Diphthamide biosynthesis protein 3 is a small eukaryotic protein that helps make diphthamide, a modified histidine in elongation factor 2. The site considered here spans short strands and neighbouring loops, two of which carry cysteines.

Target sequence: MENIIDYDVYFDEEFISFYEEVRLSKFHFDKEKQIYKYLCPCGDFFQISLEELEEGENVAKCPSCSLIVLVITE

The starting binder is an antibody Fv: VH: EVKLEESGGGLVQAGGSMKLSCVASGFTFSLSFMNWVRQSPEKGLEWVAEISNKFDNYATHYAESVKGRFSISRDDSRSTVYLQMNNLRAEDTGIYYCTRMSEDDGGVESYWGQGTSVTVSS VL: DIVLTQSPASLAVSPGQRATISCRPSESVTSSGYDAMNWFQQKPGQPPKLLIYAASNLASGVPARFTGSGSGTDFSLNIHPMEEDDIAMYFCQQIKKYPKTFGGGTKLEIK

Folding the sequences together gives this model.
Amino acid sequence: MENIIDYDVYFDEEFISFYEEVRLSKFHFDKEKQIYKYLCPCGDFFQISLEELEEGENVAKCPSCSLIVLVITE
Amino acid sequence: EVKLEESGGGLVQAGGSMKLSCVASGFTFSLSFMNWVRQSPEKGLEWVAEISNKFDNYATHYAESVKGRFSISRDDSRSTVYLQMNNLRAEDTGIYYCTRMSEDDGGVESYWGQGTSVTVSS
Amino acid sequence: DIVLTQSPASLAVSPGQRATISCRPSESVTSSGYDAMNWFQQKPGQPPKLLIYAASNLASGVPARFTGSGSGTDFSLNIHPMEEDDIAMYFCQQIKKYPKTFGGGTKLEIK
Repeated sequence: MENIIDYDVYFDEEFISFYEEVRLSKFHFDKEKQIYKYLCPCGDFFQISLEELEEGENVAKCPSCSLIVLVITE
Repeated sequence: EVKLEESGGGLVQAGGSMKLSCVASGFTFSLSFMNWVRQSPEKGLEWVAEISNKFDNYATHYAESVKGRFSISRDDSRSTVYLQMNNLRAEDTGIYYCTRMSEDDGGVESYWGQGTSVTVSS
Repeated sequence: DIVLTQSPASLAVSPGQRATISCRPSESVTSSGYDAMNWFQQKPGQPPKLLIYAASNLASGVPARFTGSGSGTDFSLNIHPMEEDDIAMYFCQQIKKYPKTFGGGTKLEIK
């Protein structure tokens, strides 16, 4: 059973919110790196790997800013 | 259609202050990160400042050359980004652009206003 | 700050030939999966126009004779074949770290 840490951690995290909810079909797939990318307002990209998606991850993160998006699989 | 219109430039004495505005339309301004970039013949293009959106807690960033003297802010209800410039120096002379980068159906593009001219006399 | 050194500062190229412009960041602007380098073209009296994003991707409406390449601390913009319409200033910009810095620019002319 995985711990649900985001409610019990020292940070008191009430402010987790997604910048956008994005269908996976709007991401560009980099075949060589196996990474889905979607343009961030900061000019970098939200990224989520194919491996992360297959493991059940549904959050793409921008490496340059704190924005996150929810990935909608259909 | 995306439009960015800068205003507020002009002639100012060294040590003076000036506030620039950029009014935006044709996109959801409140979700965008907005940037100021300046240009002079001597220095070319120089990134000046950026302000993020609500989801990034309106984080601001500045070029080292302007840190402590310039302040970027935004008013989402008026779709406007501002640049307050204090203690102006001759090297601040140039054309000031507001700009954003985004993706639409046609691909990735950067959007720029026509710029507002700032001249700092000594 | 990441300093971007562009070379050459000025370049004259005959139509139909190849123009190559270099951009060298003072530290890597590459992370896994992403090269955080943009290229801009600017013609007199106009704002800059994005040509290349993420080192090698063409921006909207940019012709395929523009090619971006490189990674890490070594990037280049290639124009082949050179056309008279390509007379402009060219700037690189890194967006990996704040402050987001530009290179010093390269003036491209007809030889």

Binder residues are labelled VH or VL and numbered sequentially along each chain; unlabelled residues are the target's. All structures and effects on binding are computed, not measured.

At the start, VH touches Ser17 to Tyr19, His28, Leu39, Pro41, Cys42 and Cys65 to Leu67, while VL covers Lys37 and Cys42 to Phe45. Each mutant is built on and compared with the reference, the best design so far.

The first mutant has lysine in place of VH Phe33 and phenylalanine in place of VH Glu103. It is a poorer predicted binder and is set aside. In the reference, VH Phe33 rests on Pro41, Cys42, Cys65 and Leu67, and VH Glu103 hydrogen-bonds to His28 and touches Leu39. The mutant has no reliable pose, but a charge on that largely nonpolar patch could be costly.

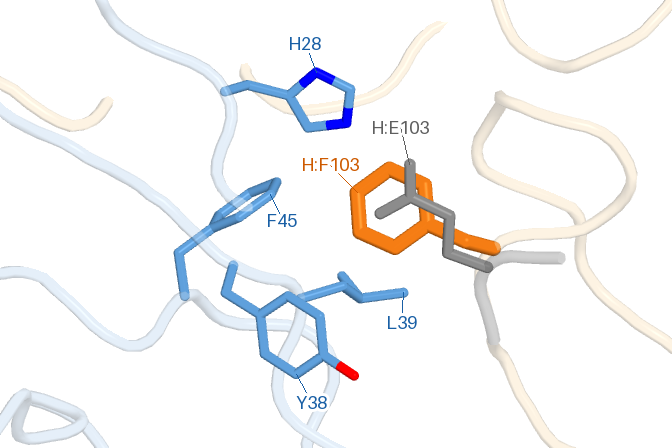
Phenylalanine in place of VH Glu103, overlaid on the reference pose near His28 and Leu39, with the old side chain gray, the new one orange and target residues blue. Dashes in these pictures mark polar contacts in a single prediction; a bond that most other predictions lack is treated as absent in the text.

Next come leucine in place of VH Phe55, glutamine in place of VH Glu103 and leucine in place of VL Ala36. The predicted gain is large, and this mutant becomes the reference. VH Leu55 keeps Tyr19 but trades Ser17 and Phe18 for Leu67. VH Gln103 leaves His28, hydrogen-bonds to the backbone of Lys26 and Leu39, and lies against Tyr38 and Leu39. VL Leu36 reaches Asp44, where alanine had no steady contact. Elsewhere, VH Asp105 forms a salt bridge with Lys26 and VL Ser31 bonds to Asp44, though VL Gly33 loses Lys37. Filling space and removing a negative charge near an acidic target may both help.

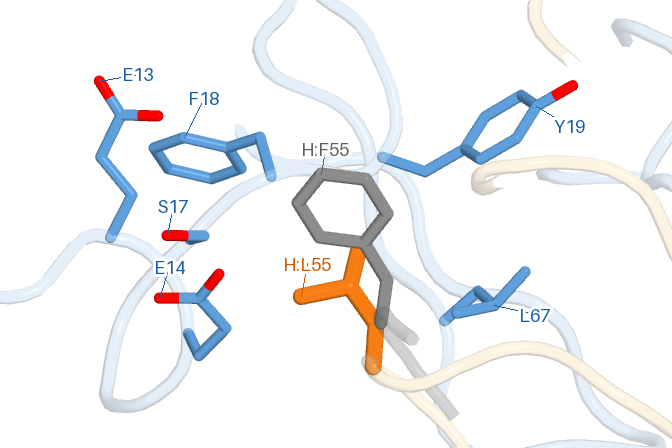
Leucine in place of VH Phe55, with Ser17, Phe18, Tyr19 and Leu67.

Lysine in place of VH Leu31, with phenylalanine back in place of VH Leu55, ranks higher, and both changes are carried forward. VH Lys31 lies against Tyr19 as leucine did, and its charge may suit the acidic residues nearby. VH Phe55 regains Phe18 and gives up Leu67. VL Ser32 adds a backbone hydrogen bond to Gln47, while VH Gln103 loses its backbone bonds and Tyr38.

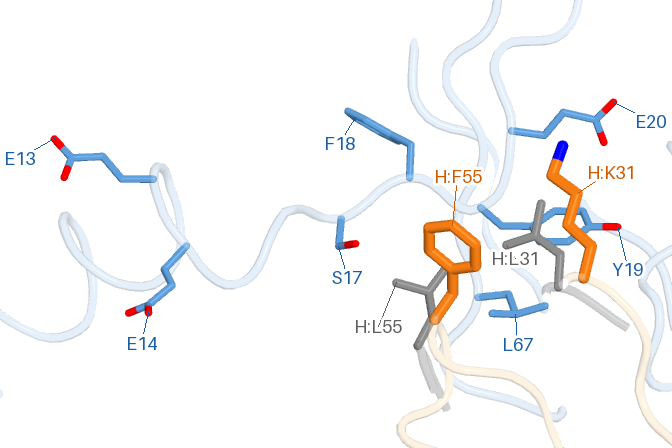
Lysine in place of VH Leu31 and phenylalanine in place of VH Leu55, with Phe18, Tyr19 and Glu20.

With threonine in place of VH Ser102, glutamate in place of VH Val108 and tyrosine in place of VL Ser32, the predicted effect is negative, so the reference stands. VH Thr102 only grazes Cys40 to Gly43, as serine grazed Leu39. VH Glu108 loses most of valine's contact with Leu39, a poor partner for a carboxylate. VL Tyr32 keeps Pro63 but lacks the bond to Gln47.

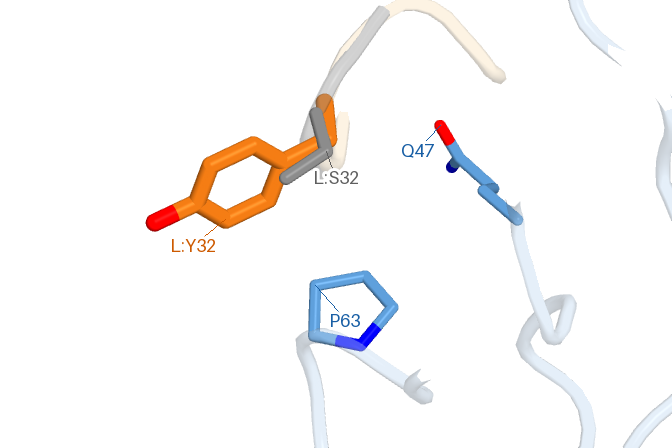
Tyrosine in place of VL Ser32, with Gln47 and Pro63.

Glutamate in place of VH Asp56 and valine in place of VL Leu36 are predicted to destabilize the complex greatly, and are dropped. The contacts do not readily explain this. VH Glu56 keeps aspartate's hydrogen bonds to Ser66 and adds Cys65 and Leu67, and VL Val36 still touches Asp44. VL Ser32 does lose Gln47, and VL Tyr34 loses Phe45, which may reflect a poorer overall fit.

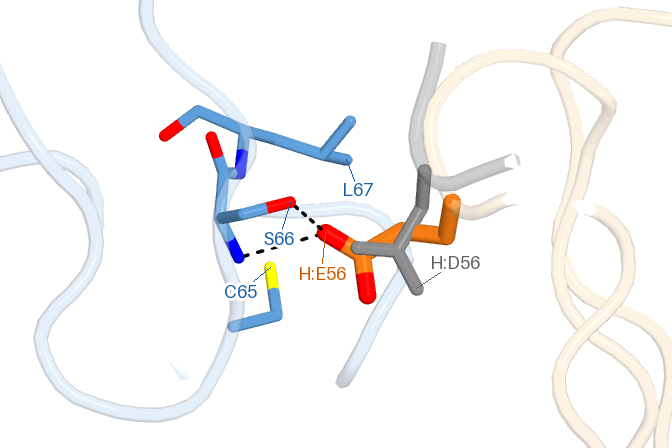
Glutamate in place of VH Asp56, with Cys65, Ser66 and Leu67.

Another mutant carries tyrosine in place of VH Lys31, phenylalanine in place of VL Tyr53 and tyrosine in place of VL Lys96. It ranks lower and is not kept. VH Tyr31 still meets Tyr19, VL Phe53 still meets Phe45, and VL position 96 has no steady contact either way. VL Ser32 loses its bond to Gln47. Removing two positive charges may also weaken the predicted attraction to this acidic target.

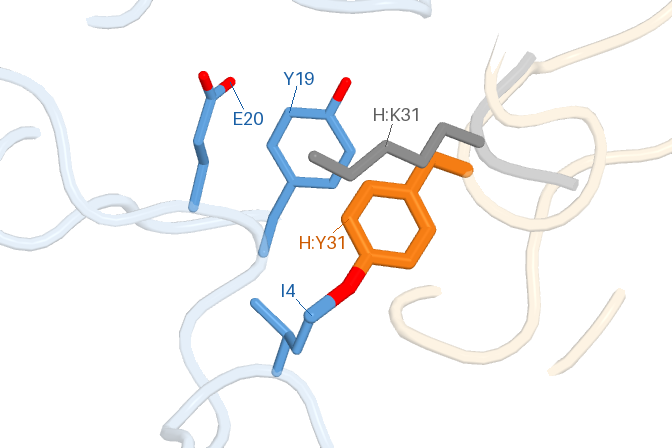
Tyrosine in place of VH Lys31, with Ile4, Tyr19 and Glu20.

Now consider arginine in place of VH Val108, phenylalanine in place of VL Gly33 and arginine in place of VL Tyr34. A large predicted loss rules this mutant out. In the current reference, VL Tyr34 hydrogen-bonds to Asp30 and lies against Lys33, Ile35, Lys37, Phe45 and Gln47; VL Gly33 grazes Lys33, and VH Val108 covers Leu39. No dependable pose emerges for the mutant. Crowding in the VL loop, or arginine beside two target lysines, could be responsible.

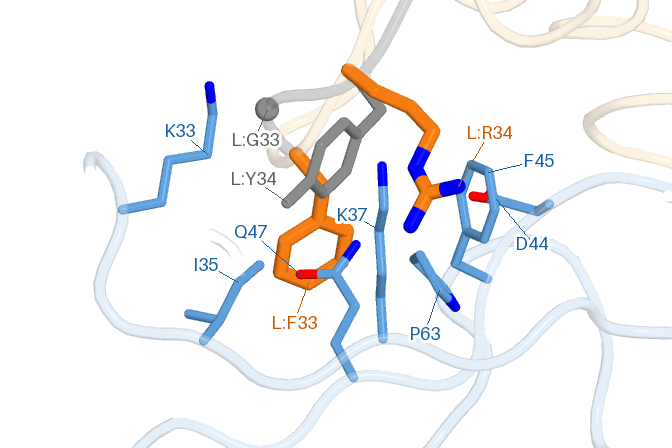
Phenylalanine in place of VL Gly33 and arginine in place of VL Tyr34, overlaid on the reference pose near Lys33, Lys37 and Phe45.

Serine in place of VL Gly33 and leucine in place of VL Tyr34 give a poorer predicted binder, leaving the reference unchanged. VL Ser33 makes only glancing contacts. VL Leu34 retains just Lys37 and Phe45 and, lacking a hydroxyl, cannot bond to Asp30. The bond from VL Ser32 to Gln47 also goes, and a few added VH contacts apparently do not compensate.

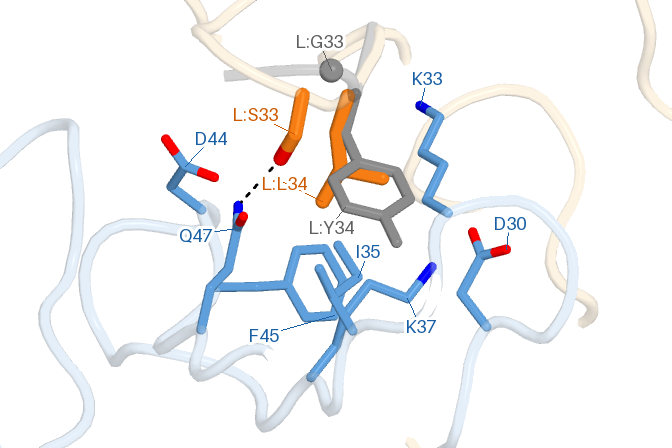
Serine in place of VL Gly33 and leucine in place of VL Tyr34, with Asp30, Lys37 and Phe45.

Valine in place of VH Gln103, lysine in place of VL Leu36 and histidine in place of VL Ile95 rank far lower, and none is retained. VH Val103 still touches Leu39, and VL Lys36 forms a salt bridge with Asp44. However, VL His95 scarcely reaches Gly43, which isoleucine covered, VL Ser31 loses its bond to Asp44, and VL Tyr34 shifts from Asp30 and Lys33 to Asp44. A new salt bridge need not outweigh the disruption around it.

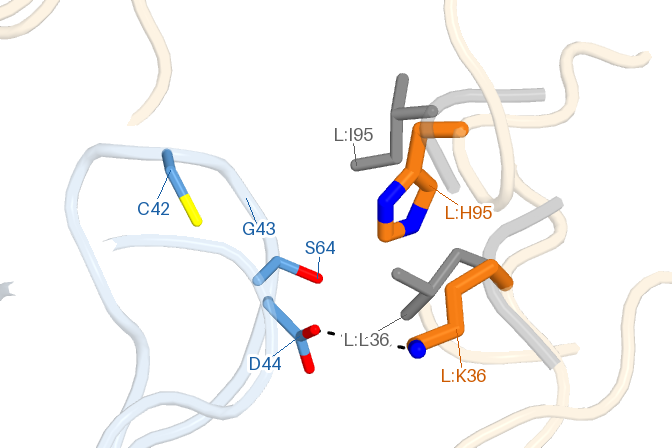
Lysine in place of VL Leu36 and histidine in place of VL Ile95, with Gly43 and Asp44.

For tyrosine in place of VH Phe33 and serine in place of VH Asp56, the predicted effect is negative, and the reference holds. VH Tyr33 keeps the ring's contacts with Pro41, Cys42 and Leu67, but brings a hydroxyl to a largely nonpolar surface. VH Ser56 retains one hydrogen bond to Ser66 and loses the one to its backbone. Either could matter.

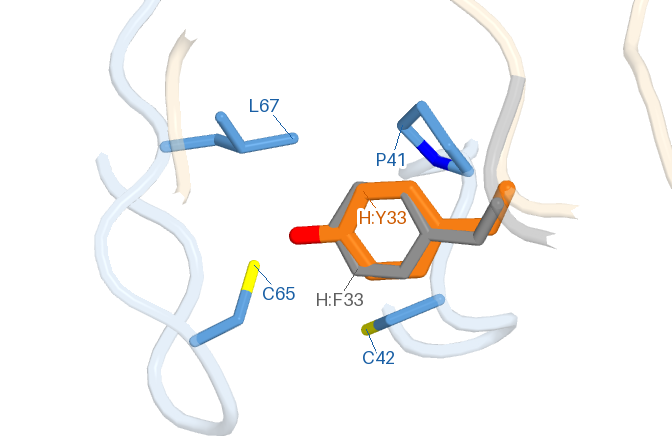
Tyrosine in place of VH Phe33, with Pro41, Cys42, Cys65 and Leu67.

Tryptophan in place of VH Asp56, paired with histidine in place of VL Tyr53, is a much poorer predicted binder and is discarded. The complex cannot be placed with confidence. Tryptophan may be too bulky where aspartate bonded to Ser66, and histidine may cover Phe45 less well than tyrosine did.

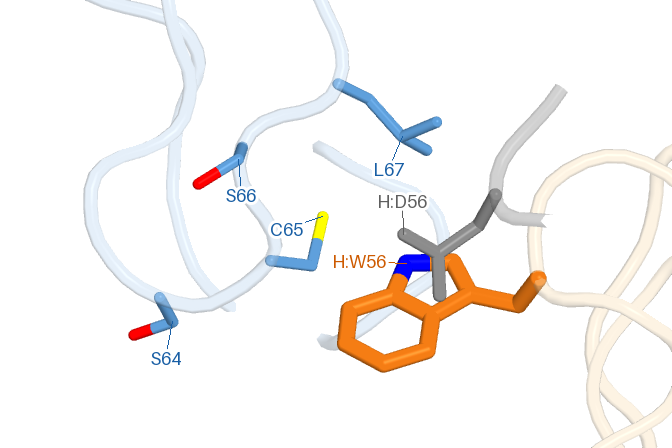
Tryptophan in place of VH Asp56, with Ser64, Cys65, Ser66 and Leu67.

Methionine in place of VH Phe33 and glutamine in place of VH Asp56 bring a large predicted loss, so neither is adopted. VH Met33 holds Pro41 and Cys42 but loses Leu67. VH Gln56 touches Cys65 and Leu67 yet makes neither hydrogen bond to Ser66. Two adjacent anchors thus appear to loosen together.

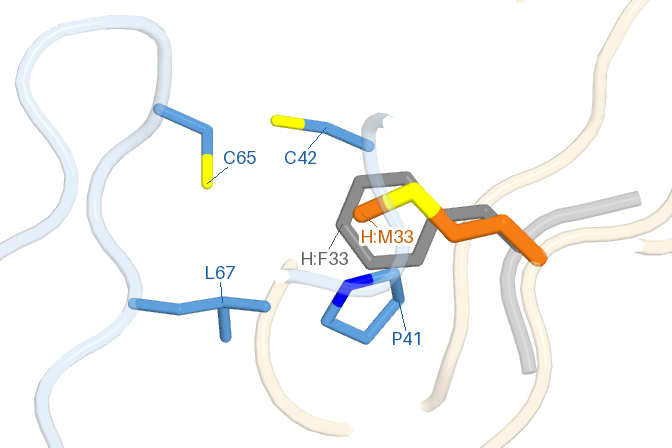
Methionine in place of VH Phe33, with Pro41, Cys42, Cys65 and Leu67.

Arginine in place of VL Ser31 and threonine in place of VL Tyr34 are predicted to stabilize the complex, making this mutant the reference. Where serine bonded to Asp44, VL Arg31 stretches to Pro63 and Ser64 and hydrogen-bonds to the latter. VL Thr34 gives up most of tyrosine's contacts, but keeps Phe45 and hydrogen-bonds to Lys37. VH Asp56 also regains Leu67. Well-placed polar groups may count for more than a broad aromatic footprint here.

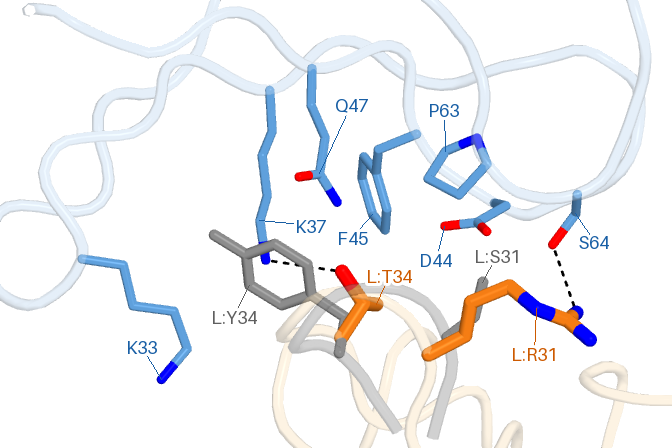
Arginine in place of VL Ser31 and threonine in place of VL Tyr34, with Lys37, Phe45, Pro63 and Ser64.

Tryptophan in place of VH Phe33, tyrosine in place of VL Thr34 and serine in place of VL Tyr53 rank lower and are left behind. VH Trp33 meets the same residues as phenylalanine. VL Tyr34 returns to Asp30 but loses Phe45 and the hydrogen bond to Lys37, while VL Ser53 hardly reaches Phe45. Uncovering that ring is a plausible cost, as is VH Asp56 losing Leu67 and the Ser66 backbone.

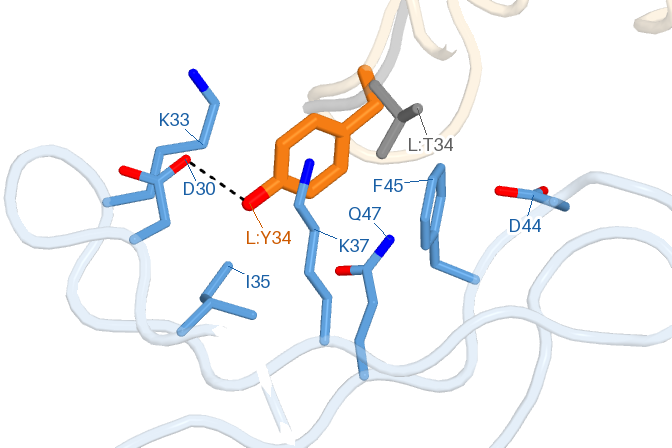
Tyrosine in place of VL Thr34, with Asp30, Lys33, Lys37 and Phe45.

Tryptophan in place of VH Phe33 with asparagine in place of VH Asp56 gives a predicted loss, and the reference stays. The larger ring again finds no new partner. VH Asn56 keeps one bond to Ser66 but loses its backbone and Leu67, perhaps because an amide cannot accept hydrogen bonds as a carboxylate does.

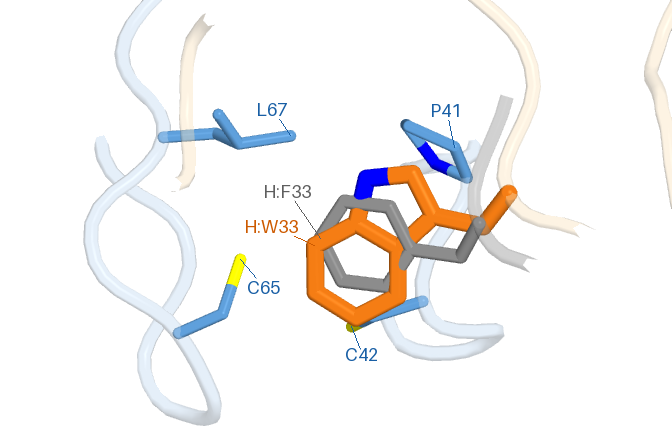
Tryptophan in place of VH Phe33, with Pro41, Cys42, Cys65 and Leu67.

The best design overall carries VH Lys31, VH Gln103, VL Arg31, VL Thr34 and VL Leu36. It ranks far higher than the start, and its interface is predicted with confidence.

Final sequence: VH: EVKLEESGGGLVQAGGSMKLSCVASGFTFSKSFMNWVRQSPEKGLEWVAEISNKFDNYATHYAESVKGRFSISRDDSRSTVYLQMNNLRAEDTGIYYCTRMSQDDGGVESYWGQGTSVTVSS VL: DIVLTQSPASLAVSPGQRATISCRPSESVTRSGTDLMNWFQQKPGQPPKLLIYAASNLASGVPARFTGSGSGTDFSLNIHPMEEDDIAMYFCQQIKKYPKTFGGGTKLEIK

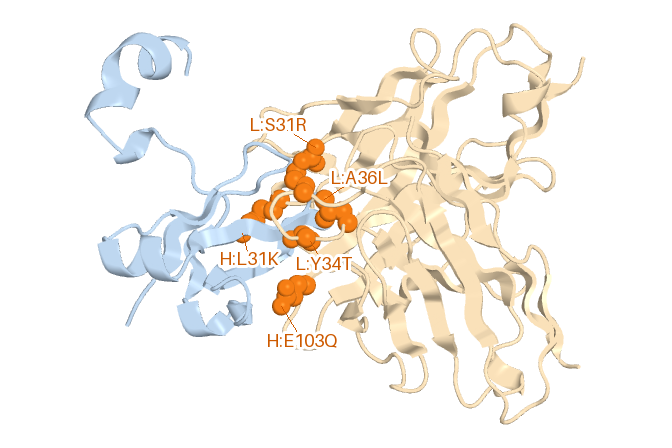
The final complex, with the target pale blue, the binder pale orange and side chains that differ from the start as orange spheres.

Since changes always come in groups, no single one can take the credit. The predictions favor VH Phe33 on the patch around Pro41, Cys42 and Leu67, VH Phe55 on Phe18 and Tyr19, and the short carboxylate of VH Asp56 at Ser66. They favor neutral VH Gln103 and VH Val108 at Leu39, aromatic VL Tyr53 on Phe45, and aliphatic VL Ile95 and VL Leu36 at Gly43 and Asp44. A small hydroxyl-bearing residue at VL 34 suits Lys37, and long basic side chains suit VH 31 and VL 31, beside Tyr19 and Ser64.

The predictions argue against combinations that replace VH Phe33, VH Asp56 or VL Tyr53, even conservatively, put a charge at VH 108, or add bulk at VL 32 or VL 33. They favor positive charge only in selected places, and polar groups that meet the target's loops without disturbing the nonpolar contacts beside them.